# Substitutions in a minibinder against an LprI family protein

The binder covered a largely helical surface of a lysozyme inhibitor LprI family protein from Gammaproteobacteria. This surface comprised a stretch running from near the start of the chain, together with a neighbouring helical patch rich in leucine. The binder, 63 residues long, lay against it with two helices joined by a short loop.

Target sequence: MTKAYSQIEMNQCAGLSLKAAEQELERVSKKIEEVYAHDENFLKMLEKSQSVWKESVKAEMDLMFPAPDKQKSYGSVYPLCASGFKLRLTLQRIEYLKAWLKGHSGGNACSGSIMHEYCINNEC

Starting binder sequence: NEEEEDEEIEEDIEHIIIGLEQMEMAKKLGSDKELKEAIDKVYEHLEELLKELLEKKKEREKQ

Backbone model:
Amino acid sequence: MTKAYSQIEMNQCAGLSLKAAEQELERVSKKIEEVYAHDENFLKMLEKSQSVWKESVKAEMDLMFPAPDKQKSYGSVYPLCASGFKLRLTLQRIEYLKAWLKGHSGGNACSGSIMHEYCINNEC
Amino acid sequence: NEEEEDEEIEEDIEHIIIGLEQMEMAKKLGSDKELKEAIDKVYEHLEELLKELLEKKKEREKQ
């Protein structure tokens, strides 16, 4: 008797992977808030950007899995597939946000609000 | 029948592998201690199930 096909195990994987991604995104976001604490306007825009991104994830999930009856259309593996897709979207967001923690090396006129890499760990 | 059972074993193996891959990715992310322990327990459980299914697959191939 295989327990791996059981809905309980698949739901556990889905829930744990999603929670791990959410914790990492929060860790990266909090670090950005600490490094950029001096820039209140940037922090307001970061908060707004995060809110809009969360809505966009919901839309992308609906686009990938549009059927109203998920189990009927996608089977008992659906929780695993859905969490995997959401995990990939979240990892892309994390890598995008890490740009503000990496900083820029100078000479890039289009760096915008990203601080110089030296200033990430040093007072400027 | 045997053909249907073999297909079910293969499907279970594929689903376990997907679950293991997601748990491995989750292990690499930052997590508090409680979440890490939960991920490790599920990972170990899936490894045991995979081993059992692979052994079952080998036994059925000998028949």
């Amino acid at each position: 008797m295989t327990k791996a096909y059981s809905q309980i195990e698949m739901n556990q994987c889905a829930g744990l992977s999603l929670k791990a991604a959410e914790q990492e995104l929060e860790r990266v976001s909090k670090k950005i808030e600490e490094v950029y604490a001096h820039d209140e306007n940037f922090l307001k825009m970061l908060e707004k950007s995060q809110s809009v991104w969360k809505e966009s994830v919901k839309a992308e999930m609906d686009l990938m899995f549009p059927a109203p009856d998920k189990q009927k259309s996608y089977g008992s593996v659906y929780p695993l597939c859905a969490s995997g897709f959401k995990l990939r979207l979240t990892l892309q967001r994390i890598e995008y946000l890490k740009a503000w923690l990496k900083g820029h090396s100078g000479g890039n006129a289009c760096s915008g609000s990203i601080m110089h890499e030296y200033c990430i760990n040093n007072e400027c | 029948n045997e053909e249907e059972e073999d297909e079910e074993i293969e499907e279970d193996i594929e689903h376990i592998i997907i679950g293991l891959e997601q748990m491995e990715m989750a292990k690499k992310l930052g997590s508090d201690k409680e979440l890490k322990e939960a991920i490790d327990k599920v990972y170990e459980h899936l490894e045991e199930l995979l081993k059992e299914l692979l052994e079952k697959k080998k036994e059925r191939e000998k028949q």

In the starting design, the binder's first helix reached target Val77, Leu80, Leu87 and Leu91, while its second ran past target Glu9, Gln12 and Leu16. All structures and changes in binding were computed, and none was measured in the laboratory. Each variant was built on the running best, initially the starting design. Substitutions always refer to the binder, and the residues they contact belong to the target.

(1) With I16T+A38T+L49G, the predicted interaction was undisturbed, and the starting design was retained. On the binder's second helix, Thr38 rested against target Leu16 as alanine had, while Gly49 gave up the leucine's contact with target Lys3. Binder Thr16 only grazed target Tyr5. The contact made from position 49 thus appeared dispensable at this stage.

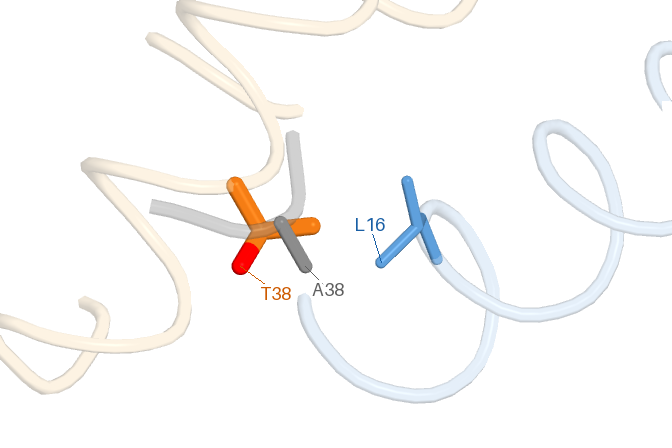
A38T beside target Leu16, with the old side chain in gray, the new one in orange and the target's residues in blue. These views use one predicted model apiece and draw its polar contacts as dashes; a bond that most other predictions lack is treated as absent in the text.

(2) Set against the running best, Q22E+D32L+L35I was predicted to bind far worse. No reliable complex emerged, so the new contacts were unknown. Binder Gln22 had hydrogen bonded to target Ser83 and the Leu80 backbone, and binder Asp32, in the loop, to target Gln23. Glutamate lacks the amide's hydrogen-bond donor and leucine has no polar side chain, so either change could have contributed.

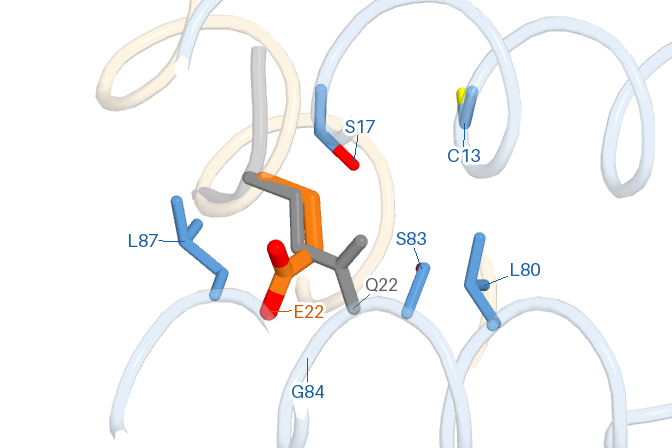
Q22E, with the variant laid onto the earlier design's pose, near target Ser17, Leu80, Ser83 and Gly84.

(3) It seemed that I18M+A26G+V42K favored predicted binding, and this variant became the running best. Binder Val42 had only leaned on target Gln12 and Leu16. Lys42 kept those contacts, reached Cys13, and added a salt bridge to Glu9 and a hydrogen bond to Gln12. Binder Met18 still met target Leu80, while Gly26 loosened the contact with Ser17. The lysine's long nonpolar stem and charged tip offered a plausible explanation, although it was not tested alone.

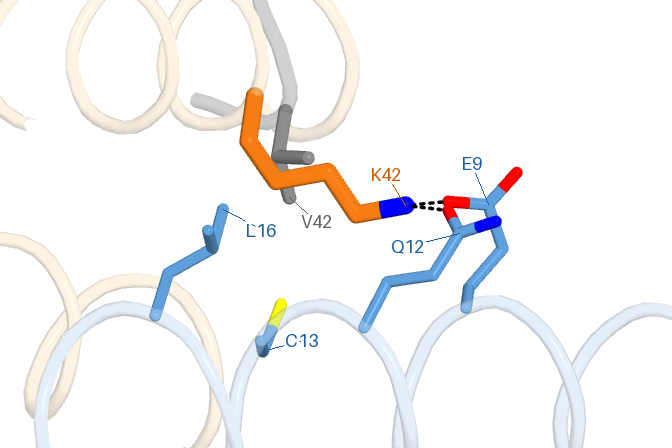
V42K among target Glu9, Gln12, Cys13 and Leu16.

(4) In the Q22M+I39L+H45Y variant, the modelled interaction was greatly weakened. Binder Met22 lost the glutamine's hydrogen bond to the target Leu80 backbone but added packing on Ala14 and Ser83. Binder Tyr45 kept the histidine's hydrogen bond to target Tyr5 and lost that to Glu9, and Leu39 stayed on target Leu16. These modest exchanges did not readily explain so large a decline.

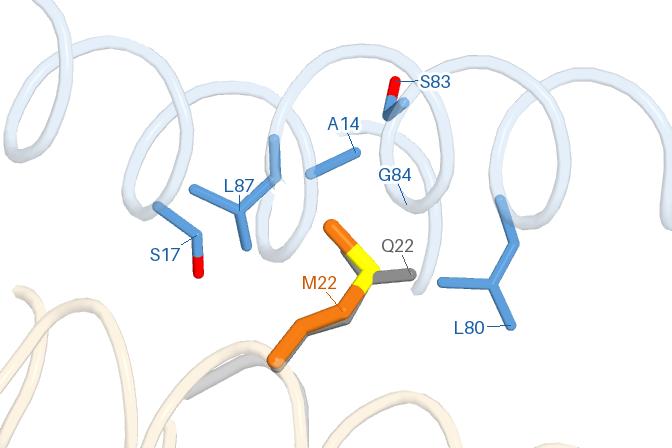
Q22M near target Ala14, Ser17, Leu80, Ser83, Gly84 and Leu87.

(5) Q22F+M23Y+L49M probably brought a large loss in predicted affinity. Binder Phe22 added packing on target Ala14 but could not bond to the Leu80 backbone. Beside it, Tyr23 kept the methionine's contact with target Cys13 and lost Leu16, while binder Met49 exchanged target Tyr5 for Ser6. Two adjacent rings may have been too bulky for the middle of the first helix.

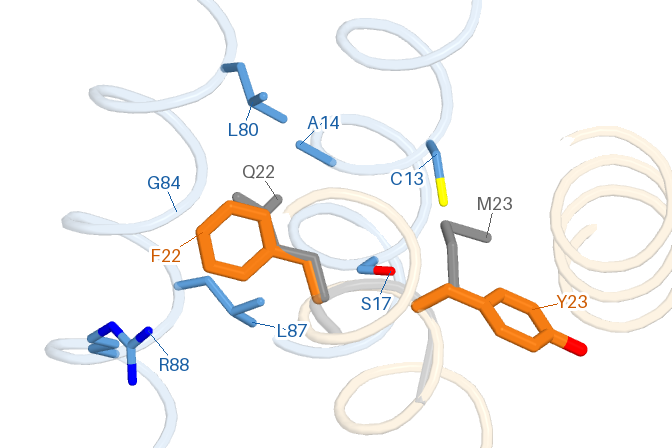
Q22F and M23Y near target Cys13, Ala14, Ser17, Leu80 and Leu87.

(6) Owing to M23A+G30A+H45Y, the predicted interaction was reinforced, and all three substitutions were carried forward. Binder Ala23 merely brushed target Cys13 and Ser17, and Ala30 in the loop lay lightly on Ala20. Tyr45 replaced the histidine's hydrogen bonds to target Tyr5 and Glu9 with packing. Binder Ile16 and Leu46 both gained contact with target Met10, suggesting that a smaller residue at 23 might have let the helices settle differently.

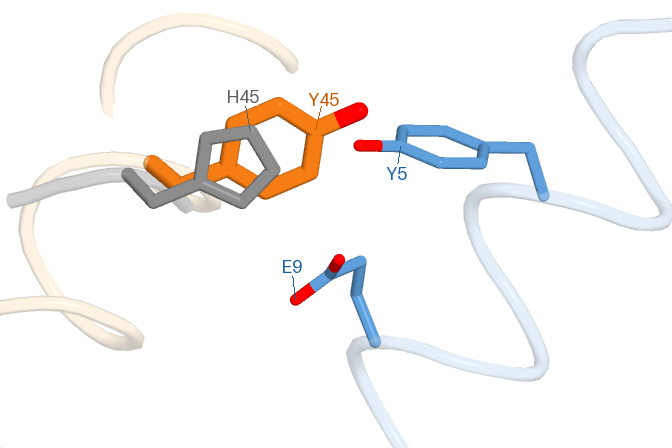
H45Y beside target Tyr5 and Glu9.

(7) Relative to the running best, Q22E+L29M+I39L fared far worse in prediction and yielded no dependable binding mode. Binder Gln22 had been bonding to the backbone of target Leu80 and Gly84, and Leu29 had covered target Ala20, Ala21, Glu24 and Leu91. Glutamate at 22 had now twice accompanied this outcome, consistent with a penalty for placing negative charge beside backbone carbonyls and leucines.

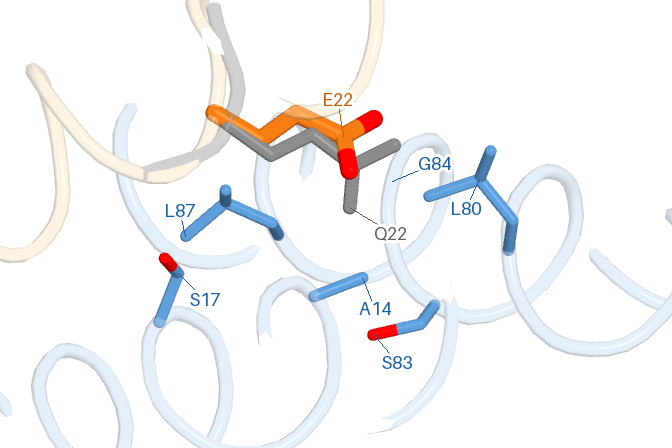
Q22E near target Ser17, Leu80, Gly84 and Leu87.

(8) A23L+A38D+K42H appeared unfavorable to predicted binding. Binder His42 still hydrogen bonded to target Glu9, but the lysine's salt bridge and its bond to Gln12 were gone. Binder Asp38 set a charge against the nonpolar target Leu16, and Leu23 restored bulk at target Cys13. Histidine, shorter and mostly neutral, was probably an incomplete replacement for lysine, though any of the three could have mattered.

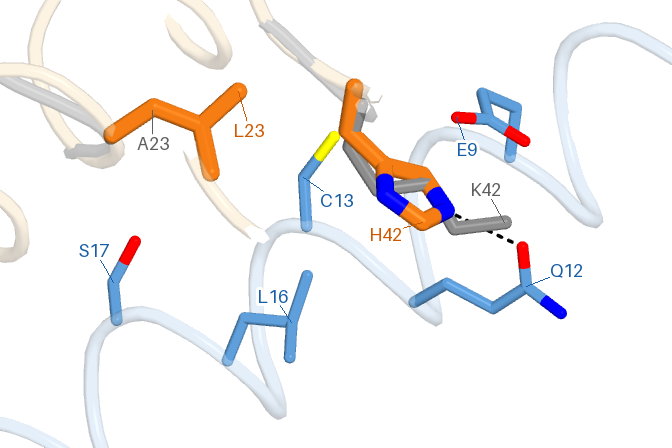
K42H and A23L near target Glu9, Gln12, Cys13, Leu16 and Ser17.

(9) In the M18H+D32N+L35R variant, computed binding was much weakened. Binder His18 scarcely reached target Leu80, on which methionine had packed, and Asn32 lost a faint contact with target Gln23. Binder Arg35 gained a hydrogen bond to that glutamine but left Leu16 and brought a positive charge beside target Lys19. The new bond apparently did not compensate for reduced nonpolar packing on both helices.

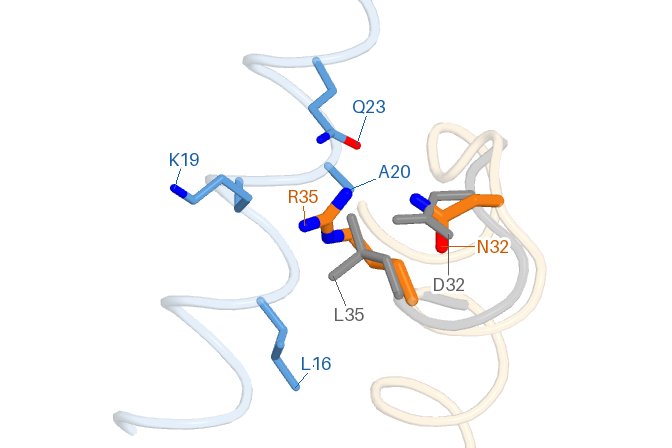
L35R and D32N near target Leu16, Lys19, Ala20 and Gln23.

(10) The likely result of A23Y+G26P+L29F was a steep fall in predicted affinity, with no trustworthy pose to inspect. Binder Ala23 and Gly26 had both lain near target Ser17, and Leu29 had packed on target Ala20 and Ala21. Proline probably disrupted the first helix, and the two rings may have crowded this face.

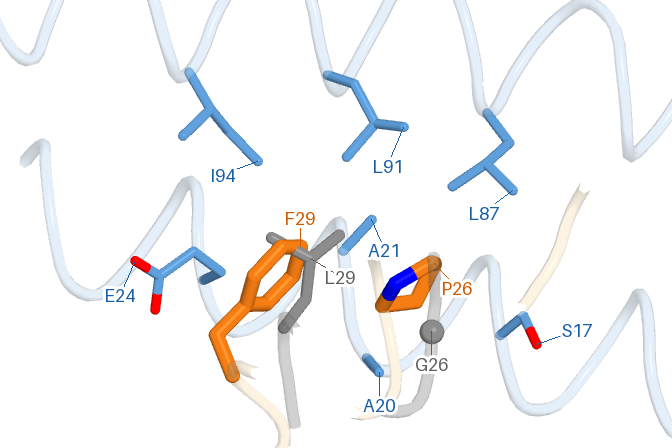
L29F and G26P near target Ser17, Ala20, Ala21, Glu24 and Leu91.

(11) With Q22M+A38K+K62A, the modelled interaction was essentially unchanged, and the running best stood. Binder Met22 traded the glutamine's bonds to the target Leu80 and Gly84 backbone for packing on Ala14 and Ser83. Binder Lys38 remained on target Leu16, and position 62 stayed clear of the interface. Nonpolar packing could evidently stand in for the amide's hydrogen bonds in this background.

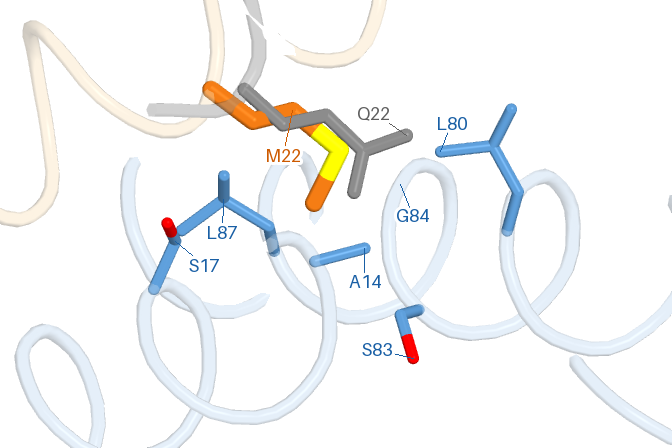
Q22M among target Ala14, Ser17, Ser83, Gly84 and Leu87.

(12) Compared with the running best, Q22M+K27M+L49Y was predicted to bind better and took its place. Binder Met22 again lost the amide's bonds, and packed on target Ala14, Ser17, Ser83, Gly84 and Leu87. Binder Tyr49 extended the leucine's contact with target Ser6 to Met1, and binder Glu8 gained a salt bridge to target Lys3. Position 27 made no lasting contact. Since Q22M had also appeared in the neutral variant 11, the gain may have depended on its companions.

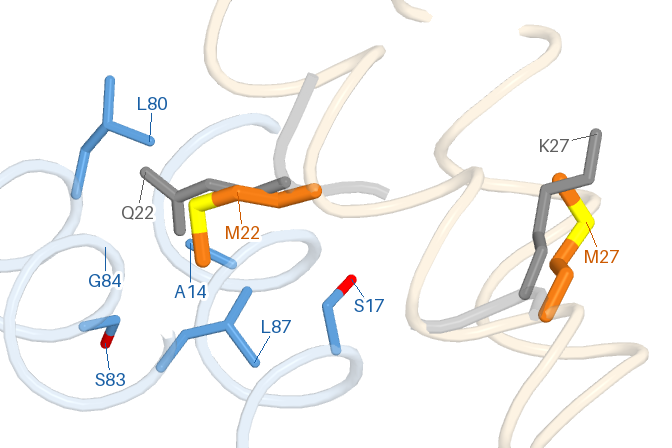
Q22M and K27M, shown with target Ala14, Ser17, Ser83, Gly84 and Leu87.

(13) I16V+G19A+I39L appeared to benefit predicted binding and was carried forward. Binder Gly19 had only skimmed target Cys13 and Leu80, whereas Ala19 packed on Met10, which binder Val16 still touched and His15 regained. Leu39 added target Ser17 to the isoleucine's contact with Leu16. Alanine may have both filled a small gap and steadied the helix. I39L had featured in two much poorer variants, showing how little a combined result revealed about any one substitution.

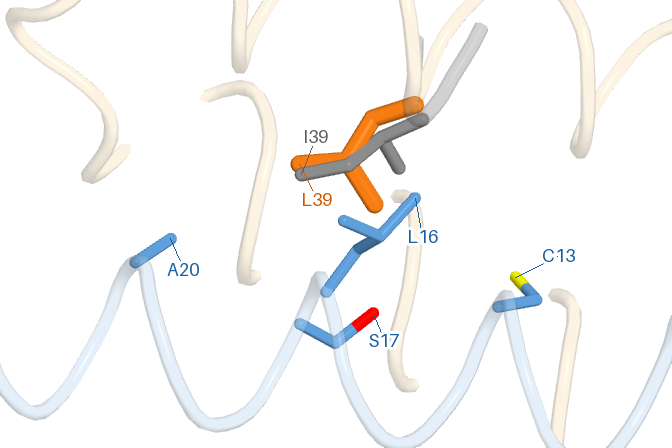
I39L near target Cys13, Leu16, Ser17 and Ala20.

(14) In the D12V+H15E+D32W variant, the predicted interaction was weakened. Binder Val12 could not keep the aspartate's salt bridge to target Lys3. Binder Glu15 retained the histidine's contacts with target Met10, Val77 and Leu80, but placed a charge among these nonpolar residues. Either change might have outweighed the new packing of binder Trp32 on target Gln23.

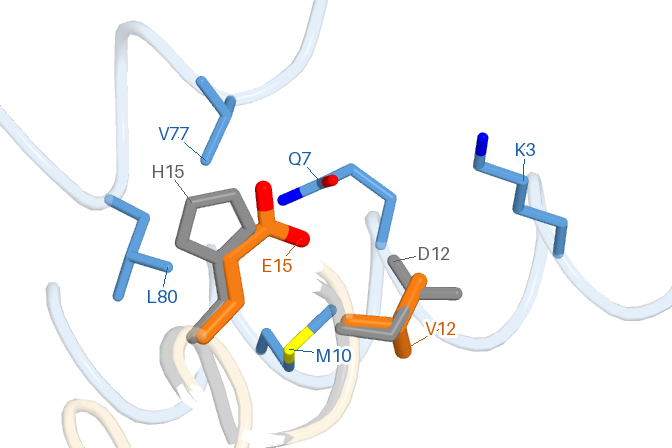
H15E and D12V near target Lys3, Met10, Val77 and Leu80.

(15) S31L+L39Y+E48I most likely meant a large drop in computed affinity. Binder Tyr39 kept the leucine's contact with target Leu16, reached Cys13, and hydrogen bonded to Ser17 and the nearby backbone. Binder Leu31 shifted from target Gln23 to a faint contact with Arg27, and Ile48 stayed on target Met1. The added bonds did not account for the result, though the ring may have displaced its neighbours, since binder Leu35 lost target Lys19 and Lys42 lost its packing on Glu9.

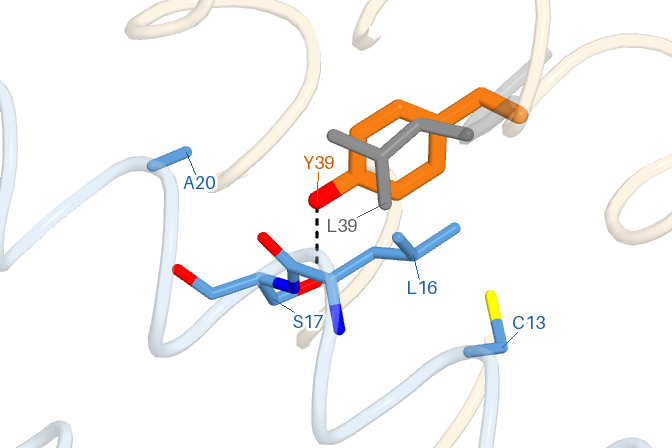
L39Y near target Cys13, Leu16, Ser17 and Ala20.

(16) Owing to D32L+L35F+L46Y, the predicted interaction was severely undermined, and the binder could not be placed with confidence. Binder Leu35 had fitted against target Leu16, Lys19 and Ala20, and Leu46 against target Glu9, Met10 and Cys13. Rings at both positions may have held the second helix off the surface. The loop substitution D32L, shared with variant 2, was also a possible cause.

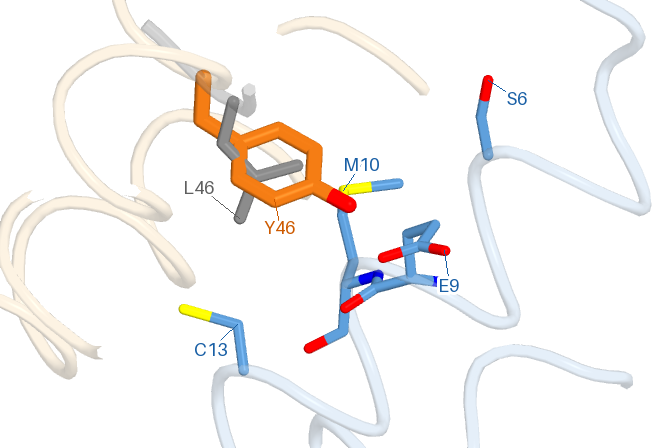
L46Y near target Ser6, Glu9, Met10 and Cys13.

(17) Against the running best, E8Q+M22Y+L46F was expected to bind less well. Binder Gln8 lost the salt bridge to target Lys3, and Tyr22 gave up the methionine's packing on target Ala14, Ser17 and Ser83 while gaining Leu80. Binder Phe46 kept the leucine's partners, but nearby Lys42 and Tyr45 lost packing on target Glu9. Aromatic bulk again seemed poorly accommodated.

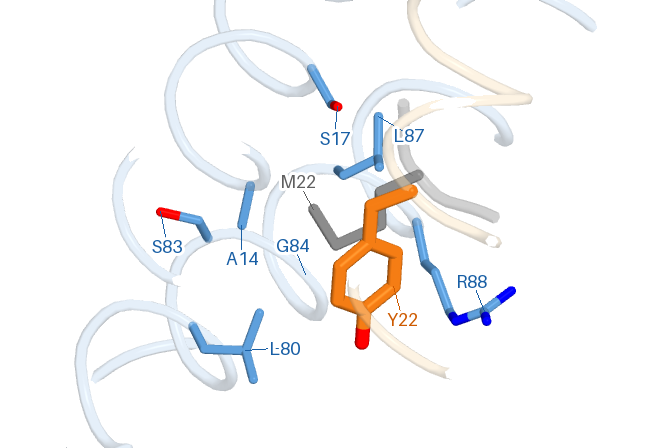
M22Y near target Ala14, Ser17, Leu80, Ser83, Gly84 and Leu87.

(18) E7R+L35I+E48K seemed inconsequential for predicted binding and was not adopted. Binder Ile35 kept only target Lys19, losing Leu16 and Ala20. Binder Lys48 lay on target Met1 as glutamate had, and position 7 remained out of contact. This tolerance suggested that L35I alone had not caused the decline in variant 2.

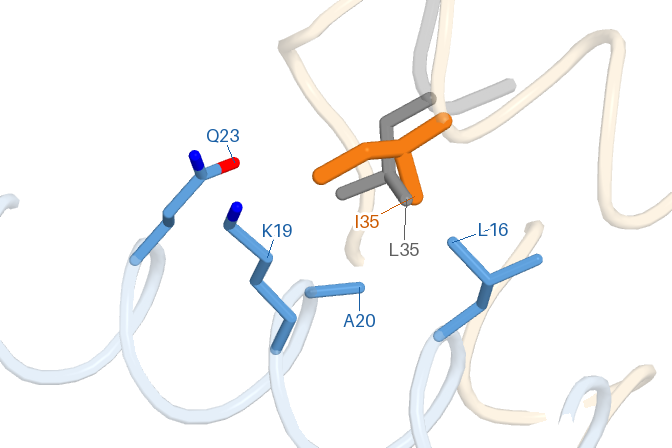
L35I near target Leu16, Lys19, Ala20 and Gln23.

(19) In the E8Q+A19L+M22N variant, the modelled interaction was preserved without displacing the running best. Binder Asn22 kept only target Leu87, but Leu19 spread from Met10 onto Ala14 and Leu80, perhaps compensating for the lost methionine. Binder Gln8 again lacked the salt bridge to target Lys3, which therefore appeared nonessential.

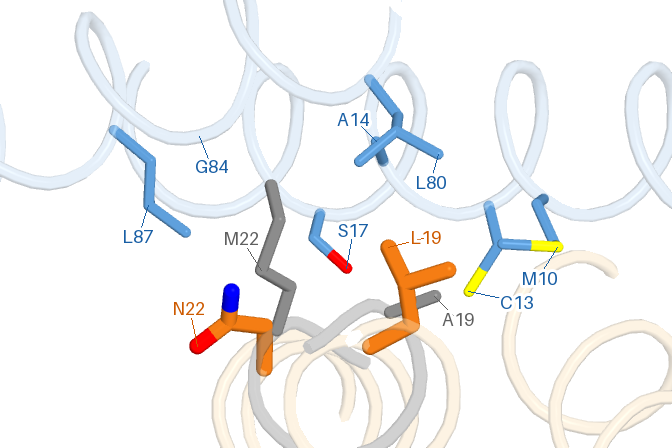
M22N and A19L near target Met10, Ala14, Ser17, Leu80 and Leu87.

The best design overall was variant 13, which also carried the substitutions of variants 3, 6 and 12. Its interface was modelled with confidence, and it was predicted to bind far better than the starting design.

Final binder sequence: NEEEEDEEIEEDIEHVIMALEMAEMGMKLASDKELKEALDKKYEYLEEYLKELLEKKKEREKQ

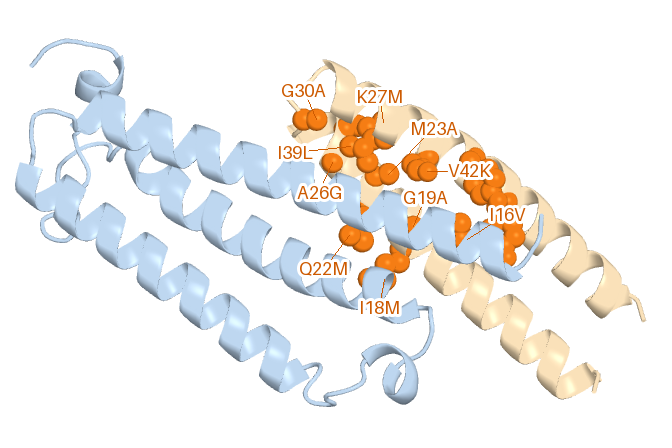
The whole final complex, with the target in pale blue, the binder in pale orange and the side chains that differ from the start as orange spheres.

Although no substitution was tested alone, the predictions favored a mostly nonpolar, closely fitted face. On the binder's first helix, His15, Val16 and Ala19 surrounded target Met10, and Met18 covered target Leu80. Methionine at binder position 22 spanned target Ala14, Ser17, Gly84 and Leu87, although glutamine, or asparagine paired with Leu19, also served. Small residues were preferred at binder positions 23 and 26, facing target Ser17, and leucines at 29, 35, 39 and 46. Charge was favored at binder Lys42, opposite target Glu9 and Gln12, and Asp12, opposite target Lys3. Tyrosines suited binder positions 45 and 49, near the start of the target chain.

The predictions argued against glutamate at binder position 22, proline at 26, polar replacements at 18 and 35, and aromatic rings at 22, 23, 29, 35, 39 and 46. Every variant that replaced binder Asp32 was also predicted to bind worse, although its slight contact with the target in the later designs did not explain why.